Q: One glutamate on the target sits among mostly hydrophobic side chains and pairs with an arginine from the binder. The target is a nucleoside 2-deoxyribosyltransferase-like protein from Flavobacteriaceae, and the binder is a 64-residue minibinder.

Target: MRVFTAKDKLPVKNEDETCCFLAGSIDFKESTSWRDLVVSGSSKNTIFFDPTREDHDVLGNQEMVCHIQWELEALELADMIILNFLPDAKSPISLVELGLYRKSNKLIVRCPKEFFQYRYVSTICDKYNTPIYHNFEEVFKYV

Starting binder: SIFDPFSLDVVNPESPYTVKEQVFVIVRRPEYAIDTGALPYTDKDDDELLAYVLRAIDLVEAYQ

Predicted starting complex, target first:
């Protein structure tokens, strides 16, 4: 499987390939990122778009815009968007992404009941028939 | 910088960037950018944060 980051040129898809964007906050409490777990646990022919970067905190304004342009292009190219909410995060960017892509039919949402806006997230997912799961392992059946 | 200072109520019409790009930059500003999962919750009301998110979404969709 292949993983693309904001430093990579986005691929031209082959007919048999599926692109998955990995959206959500970073869990700094964990030594292994949840994105790495999704990538390593993938059993299908899936290309991953990973929007995280080690130098995020030192980006200038123009570098931040270039990063966002890559993210938006990757979100449009993706066939699936895994959107993972964390119980201790507020995740305003992830909440904006949920809202903007709510009609896309490509969101796969993981949201624990402890997330402070769980009711909002679950209400949006129910309205637009978006798969939503409490347990993180449920996302592996898509990748 | 061309990203200084518009609230979500007012986009910069002279920006070379789309409204969607501008909104994604604005929501990363420090007083609202608690997207790392490890940072402490600020003093902002949970309802106030959701209202901010919904305004960002409305702004992007108004310019599509």
């Amino acid at each position: 499987m292949r993983v693309f980051t904001a430093k990579d040129k986005l691929p031209v898809k082959n007919e048999d390939e599926t692109c998955c964007f990995l959206a959500g906050s970073i869990d700094f409490k964990e030594s292994t990122s949840w994105r790495d777990l999704v990538v390593s646990g993938s059993s299908k022919n899936t290309i991953f778009f990973d929007p995280t970067r080690e130098d995020h905190d030192v980006l200038g304004n123009q570098e931040m815009v270039c990063h966002i342009q890559w993210e938006l292009e990757a979100l449009e190219l993706a066939d699936m968007i895994i959107l993972n909410f964390l119980p201790d995060a507020k995740s305003p960017i992830s909440l904006v992404e949920l809202g903007l892509y709510r009609k896309s039919n490509k969101l796969i949402v993981r949201c624990p009941k402890e997330f402070f806006q769980y009711r909002y997230v679950s209400t949006i997912c129910d309205k637009y028939n978006t798969p939503i799961y409490h347990n993180f392992e449920e996302v592996f059946k898509y990748v | 910088s061309i990203f200084d200072p518009f609230s979500l109520d007012v986009v910069n019409p002279e920006s070379p960037y789309t409204v969607k790009e501008q909104v994604f930059v604005i929501v990363r500003r420090p007083e609202y950018a608690i997207d790392t999962g490890a940072l402490p919750y600020t003093d902002k009301d949970d309802d106030e944060l959701l209202a901010y998110v919904l305004r960002a979404i409305d702004l992007v969709e108004a310019y599509q």

What surrounds that pair?

A: Every structure and outcome here is computed, with nothing measured in an assay. The pair is target E71 and binder R28, on helix 1. Nearby, binder F24 lies against target I68, L72, V96, E97 and L100. Helix 2 covers target P92, L95, V96 and L100, flanked by salt bridges to target K90 and R102. Each round alters the parent, the best binder so far.

Q: What do L49->H and L54->Q do?

A: Predicted binding is much weaker. In the parent's helix 2, L49 rests on target K90 and F116, and L54 on target Y120. The variant has no reliable pose, so lost hydrophobic packing is only an inference.

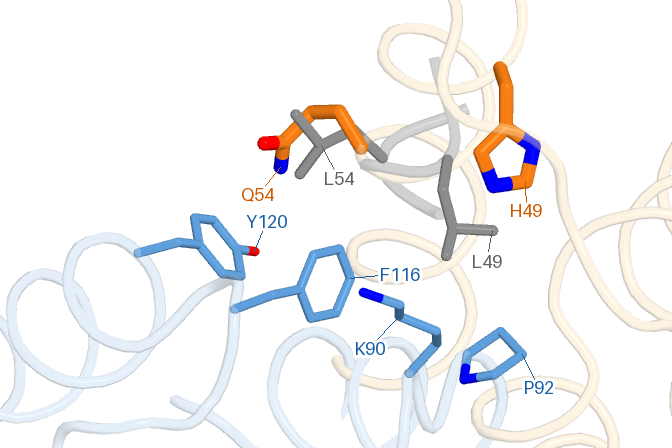
L49->H and L54->Q on the parent's pose near target K90, F116 and Y120, with old side chains gray, new ones orange and target residues blue. These views use one predicted model apiece and draw its polar contacts as dashes; some don't hold up in repeat predictions, and the text doesn't count them.

Q: And D46->Y with L49->E?

A: The pair ranks lower. Y46 gains a hydrogen bond to target R119 but gives up the aspartate's salt bridge to target K90. E49 trades packing on target K90 and F116 for a hydrogen bond to Q117. The new bonds apparently do not repay those losses.

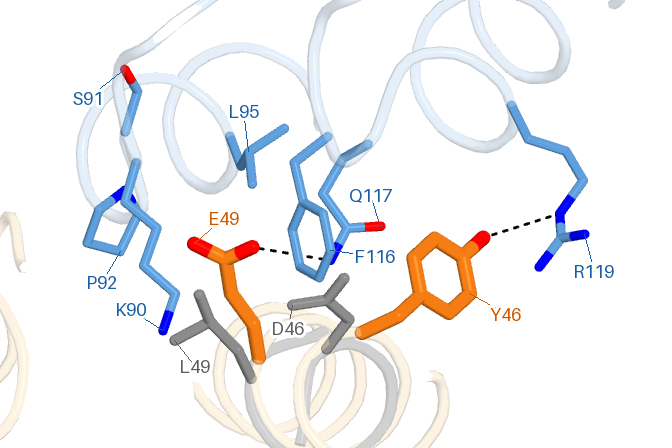
D46->Y and L49->E beside target K90, F116, Q117 and R119.

Q: How does D35->W fare in helix 1?

A: It is predicted to bind far more weakly. D35 hydrogen-bonds to target S25 and touches target I93. Tryptophan may be too bulky for that spot, though the variant cannot be placed confidently.

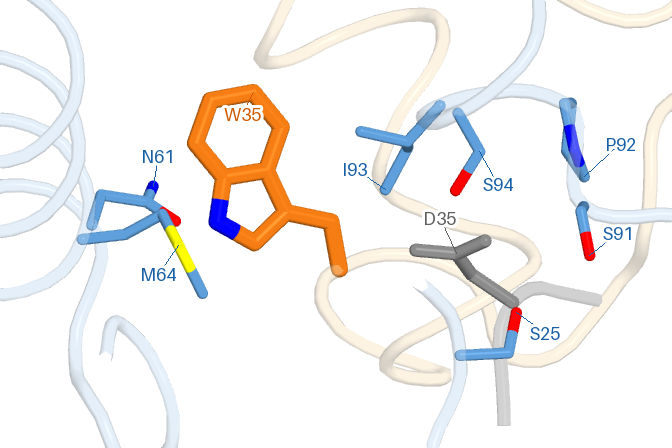
D35->W on the parent's pose near target S25 and I93.

Q: What about V60->F in helix 2?

A: It ranks far lower, with no dependable pose. V60 meets target L100, and a ring probably needs more room than that contact offers.

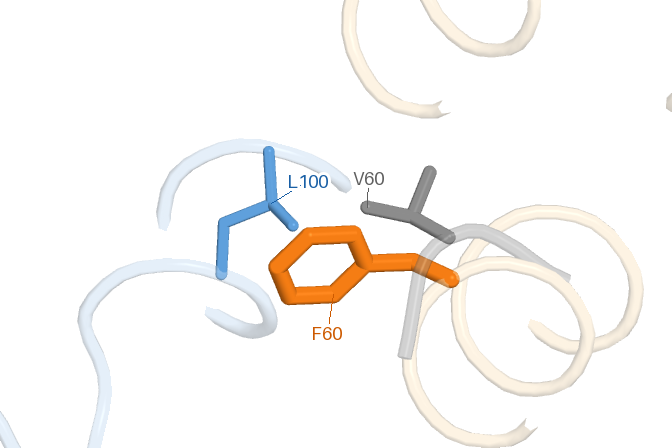
V60->F beside target L100.

Q: And V53->F?

A: This is predicted to be very harmful. V53 nestles against target P92, L95 and V96. The new contacts are uncertain, but phenylalanine could push helix 2 off this patch.

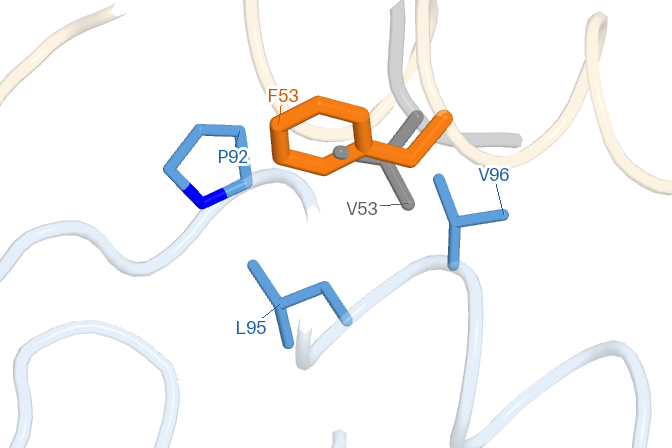
V53->F beside target P92, L95 and V96.

Q: What comes of R28->L with G37->I?

A: Predicted binding is far weaker, and the pose is unresolved. R28 lies along target M64, I68 and I93 while pairing with E71, a salt bridge leucine cannot make. Binder G37, in a loop, only grazes target I26 and D88, but isoleucine could strain that loop. Either substitution may be responsible.

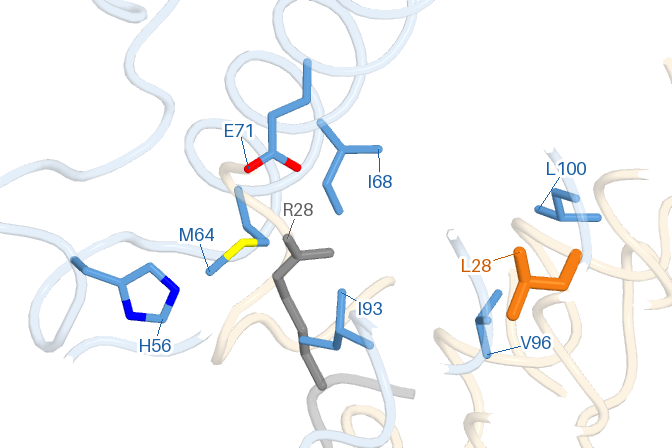
R28->L on the parent's pose near target M64, I68, E71 and I93.

Q: How about L49->F with I57->W?

A: The variant ranks much lower. L49 contacts target K90 and F116, while I57 sits against target V96, G99 and L100. Crowding by the rings is plausible, with no trustworthy pose to confirm it.

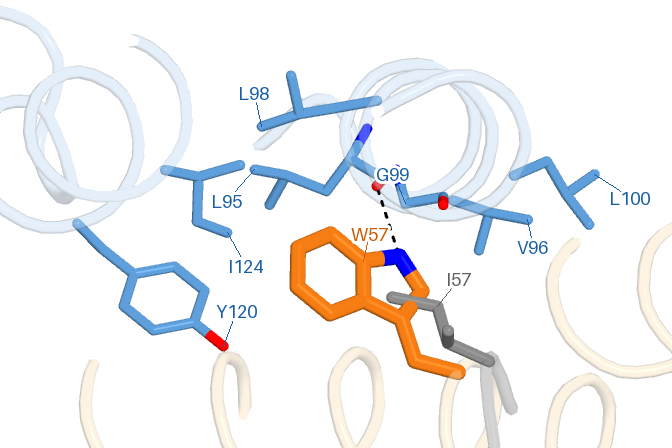
I57->W beside target V96, G99 and L100.

Q: And D35->I with V53->I?

A: Together they are predicted to be very harmful, leaving the placement uncertain. I35 cannot make the side-chain hydrogen bond an aspartate offers target S25, and I53 adds bulk where valine meets target P92, L95 and V96. Their effects cannot be separated.

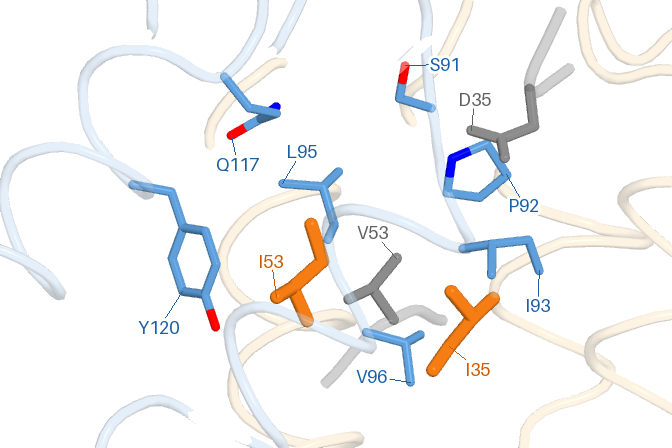
V53->I and D35->I near target P92, I93, L95 and V96.

Q: What does A62->E do in helix 2?

A: It is predicted to bind more tightly and becomes the parent. Neither side chain contacts the target steadily. Elsewhere, binder V27 gains packing on target P92, and binder R28 and Y32 on target H56, so the benefit looks indirect.

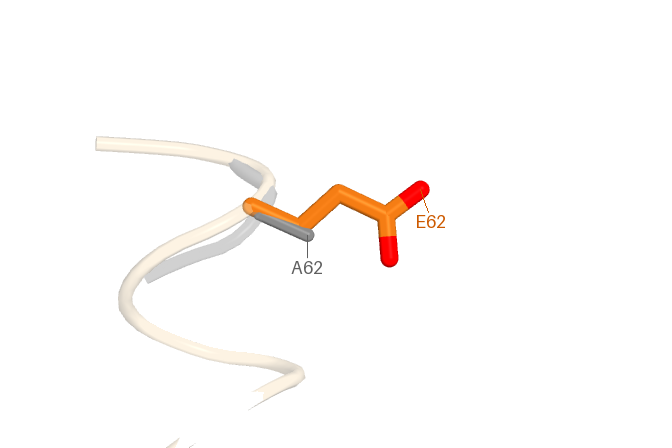
A62->E, with no target residue close enough to draw.

Q: What about Y17->E with L54->E?

A: Predicted binding is much stronger, and both carry forward. Loop position 17 still touches target V65, and position 54 still touches target Y120. Binder D35 gains contact with target F28, while binder I34 loses target P92. Glutamate's methylenes can pack while its charge stays solvated, but the contacts neither explain so large a gain nor single out one substitution.

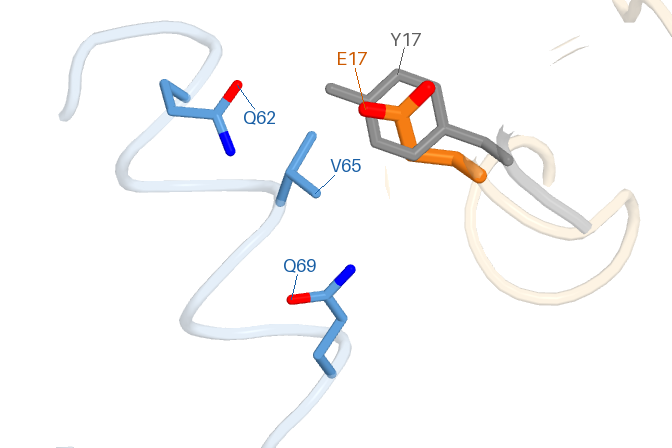
Y17->E beside target Q62, V65 and Q69.

Q: How do Y32->H and I57->K fare?

A: They rank far below the new parent, without a convincing pose. Y32, in helix 1, leans on target F28 and H56. I57 faces target V96, G99 and L100, where burying a lysine is probably costly, though the histidine may contribute too.

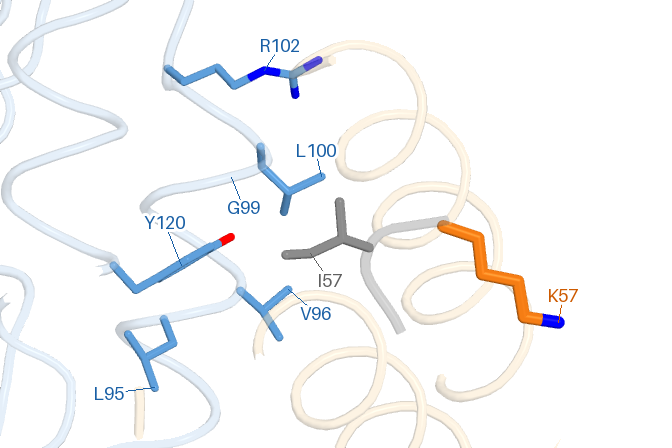
I57->K near target V96, G99, L100 and R102.

Q: And E21->D with L49->D?

A: This variant is predicted to bind much more weakly. E21, in helix 1, hydrogen-bonds to target Q69 and touches L72; binder L49 covers target K90, P92 and F116. Aspartate may be too short for the first role and too polar for the second, but no reliable pose emerges.

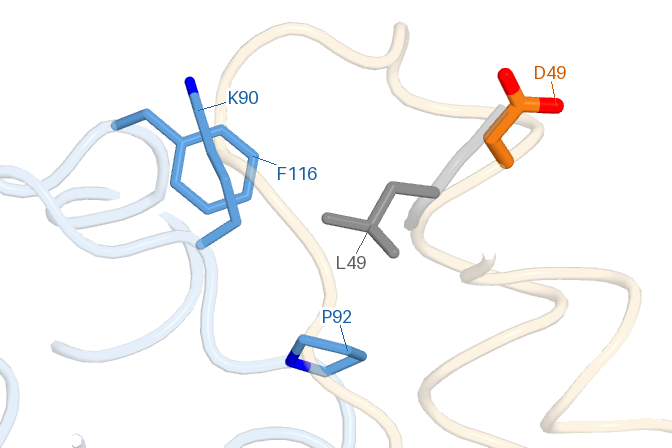
L49->D on the parent's pose near target K90, P92 and F116.

Q: What happens with E14->N and Y32->N?

A: Predicted binding is far weaker, and the binder's position is uncertain. Its loop residue E14 has no steady target partner, whereas Y32 meets target F28 and H56, making the missing ring the likelier cause.

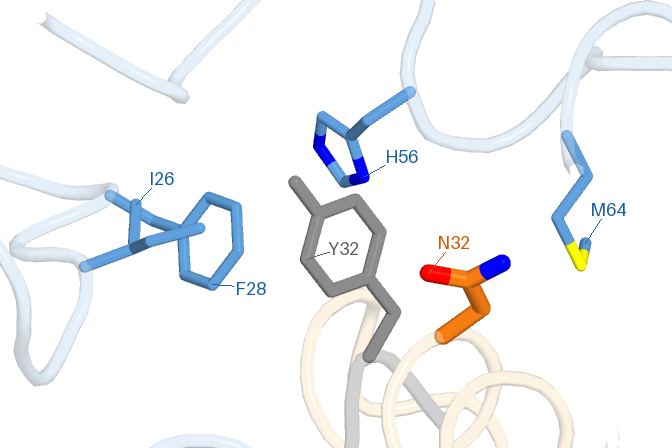
Y32->N near target F28 and H56.

Q: What about E17->S?

A: It is predicted to be very harmful. Serine loses the contact with target V65, suggesting this position needs more reach. Packing also disappears between binder K20, E31 and L49 and target Y101, I93 and K90, respectively.

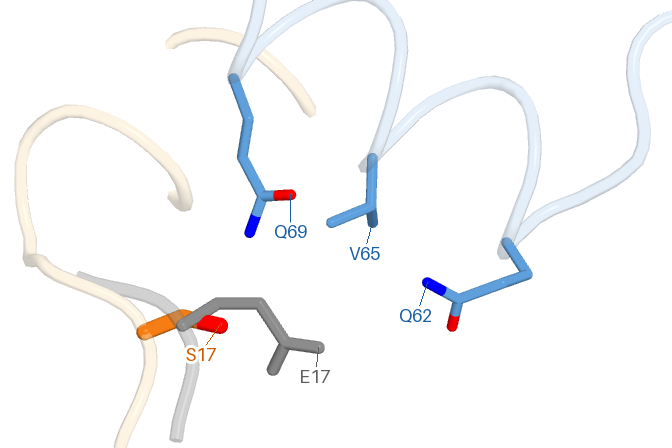
E17->S beside target Q62, V65 and Q69.

Q: And E14->N with T18->S?

A: The pair ranks lower. Neither loop position holds the target before or after. Binder D35 gains contacts with target A89 and the K90 backbone, while binder K20 stops packing against target Y101. These shifts do not clearly explain the drop.

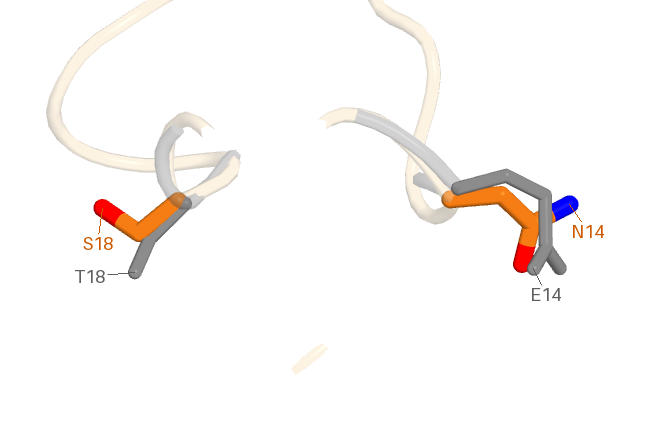
E14->N and T18->S, with no target residue close enough to draw.

Q: How does D4->A fare?

A: Predicted binding is much weaker. This loop position has no steady target contact either way, yet the pose shifts. Binder R28 gains packing on target I68, but binder K20 loses its salt bridge to target E76 and its hydrogen bond and packing with target Y101. The aspartate may support the binder's own shape.

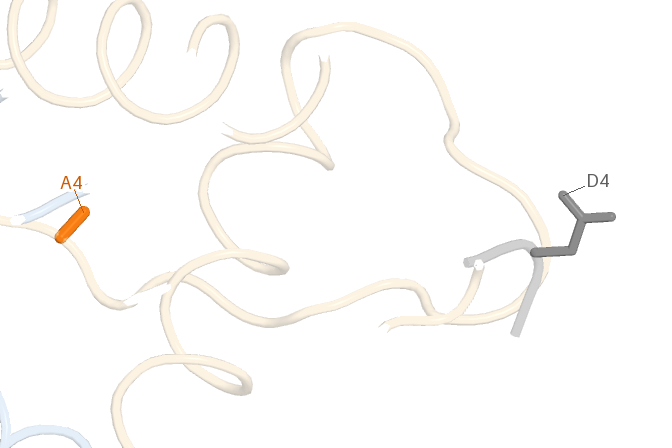
D4->A with the parent laid onto the new pose and no target residue close enough to draw.

Q: What do T18->S and Y32->N do together?

A: They rank far lower. Position 18 still lacks a steady partner, and N32 keeps target H56 but loses F28. Binder K20 and Y41 lose packing on target Y101 and K90, respectively, although binder D35 gains target A89 and the K90 backbone. The lost ring is again a suspect, though never isolated.

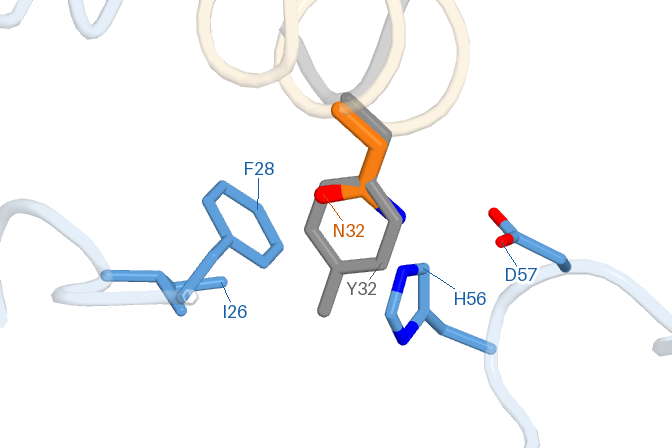
Y32->N near target F28, H56 and D57.

Q: And E14->N with P30->L?

A: The pair is predicted to be helpful, and both are kept. Neither position contacts the target steadily, before or after. Binder R29 gains packing on target M64, while binder K20, Y32 and D35 lose it on target Y101, H56 and F28, respectively. Replacing proline may steady helix 1, but neither substitution is tested alone.

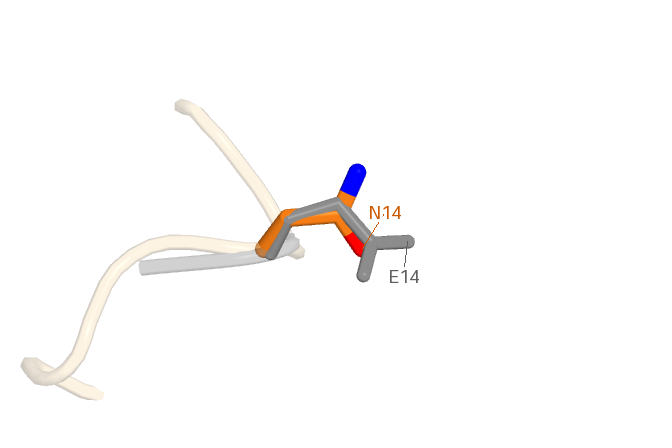
E14->N, with no target residue close enough to draw.

Q: Which design ranks highest overall?

A: That one, which carries E14->N, Y17->E, P30->L, L54->E and A62->E. Its predicted binding is much stronger than the starting binder's, and its interface is modelled with confidence.

Final binder: SIFDPFSLDVVNPNSPETVKEQVFVIVRRLEYAIDTGALPYTDKDDDELLAYVERAIDLVEEYQ

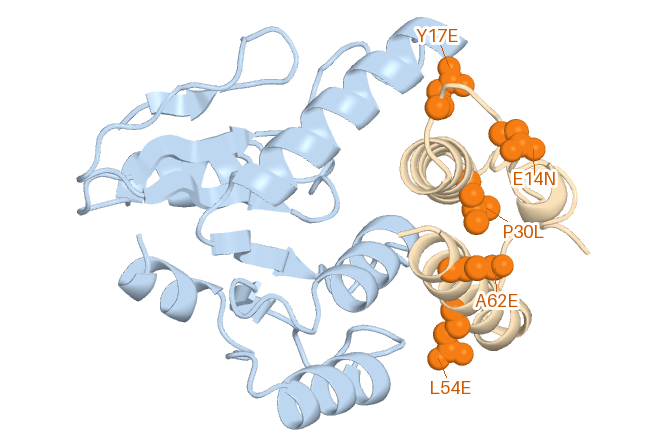
The final complex, with the target pale blue, the binder pale orange and side chains that differ from the start as orange spheres.

Q: What does this target want from a binder?

A: The predictions favor a closely fitted hydrophobic center: binder F24 against target I68, L72 and V96, leucine at 49 against target F116, and aliphatic V53, I57 and V60 along the target helix from P92 to L100. Around it they retain complementary charges, pairing binder K20 with target E76, R28 with target E71, D43 and D46 with target K90, and E61 with target R102.

At the edges, they favor glutamate at binder positions 17 and 54, against target V65 and Y120, and keeping Y32 and D35. They disfavor phenylalanine at 53 or 60, tryptophan at 35 and serine at 17. On evidence from paired substitutions only, they also disfavor polar or aromatic residues at 49 and 57. Positions without steady target contacts matter too, with predicted binding stronger when binder positions 4 and 62 are acidic than when either is alanine.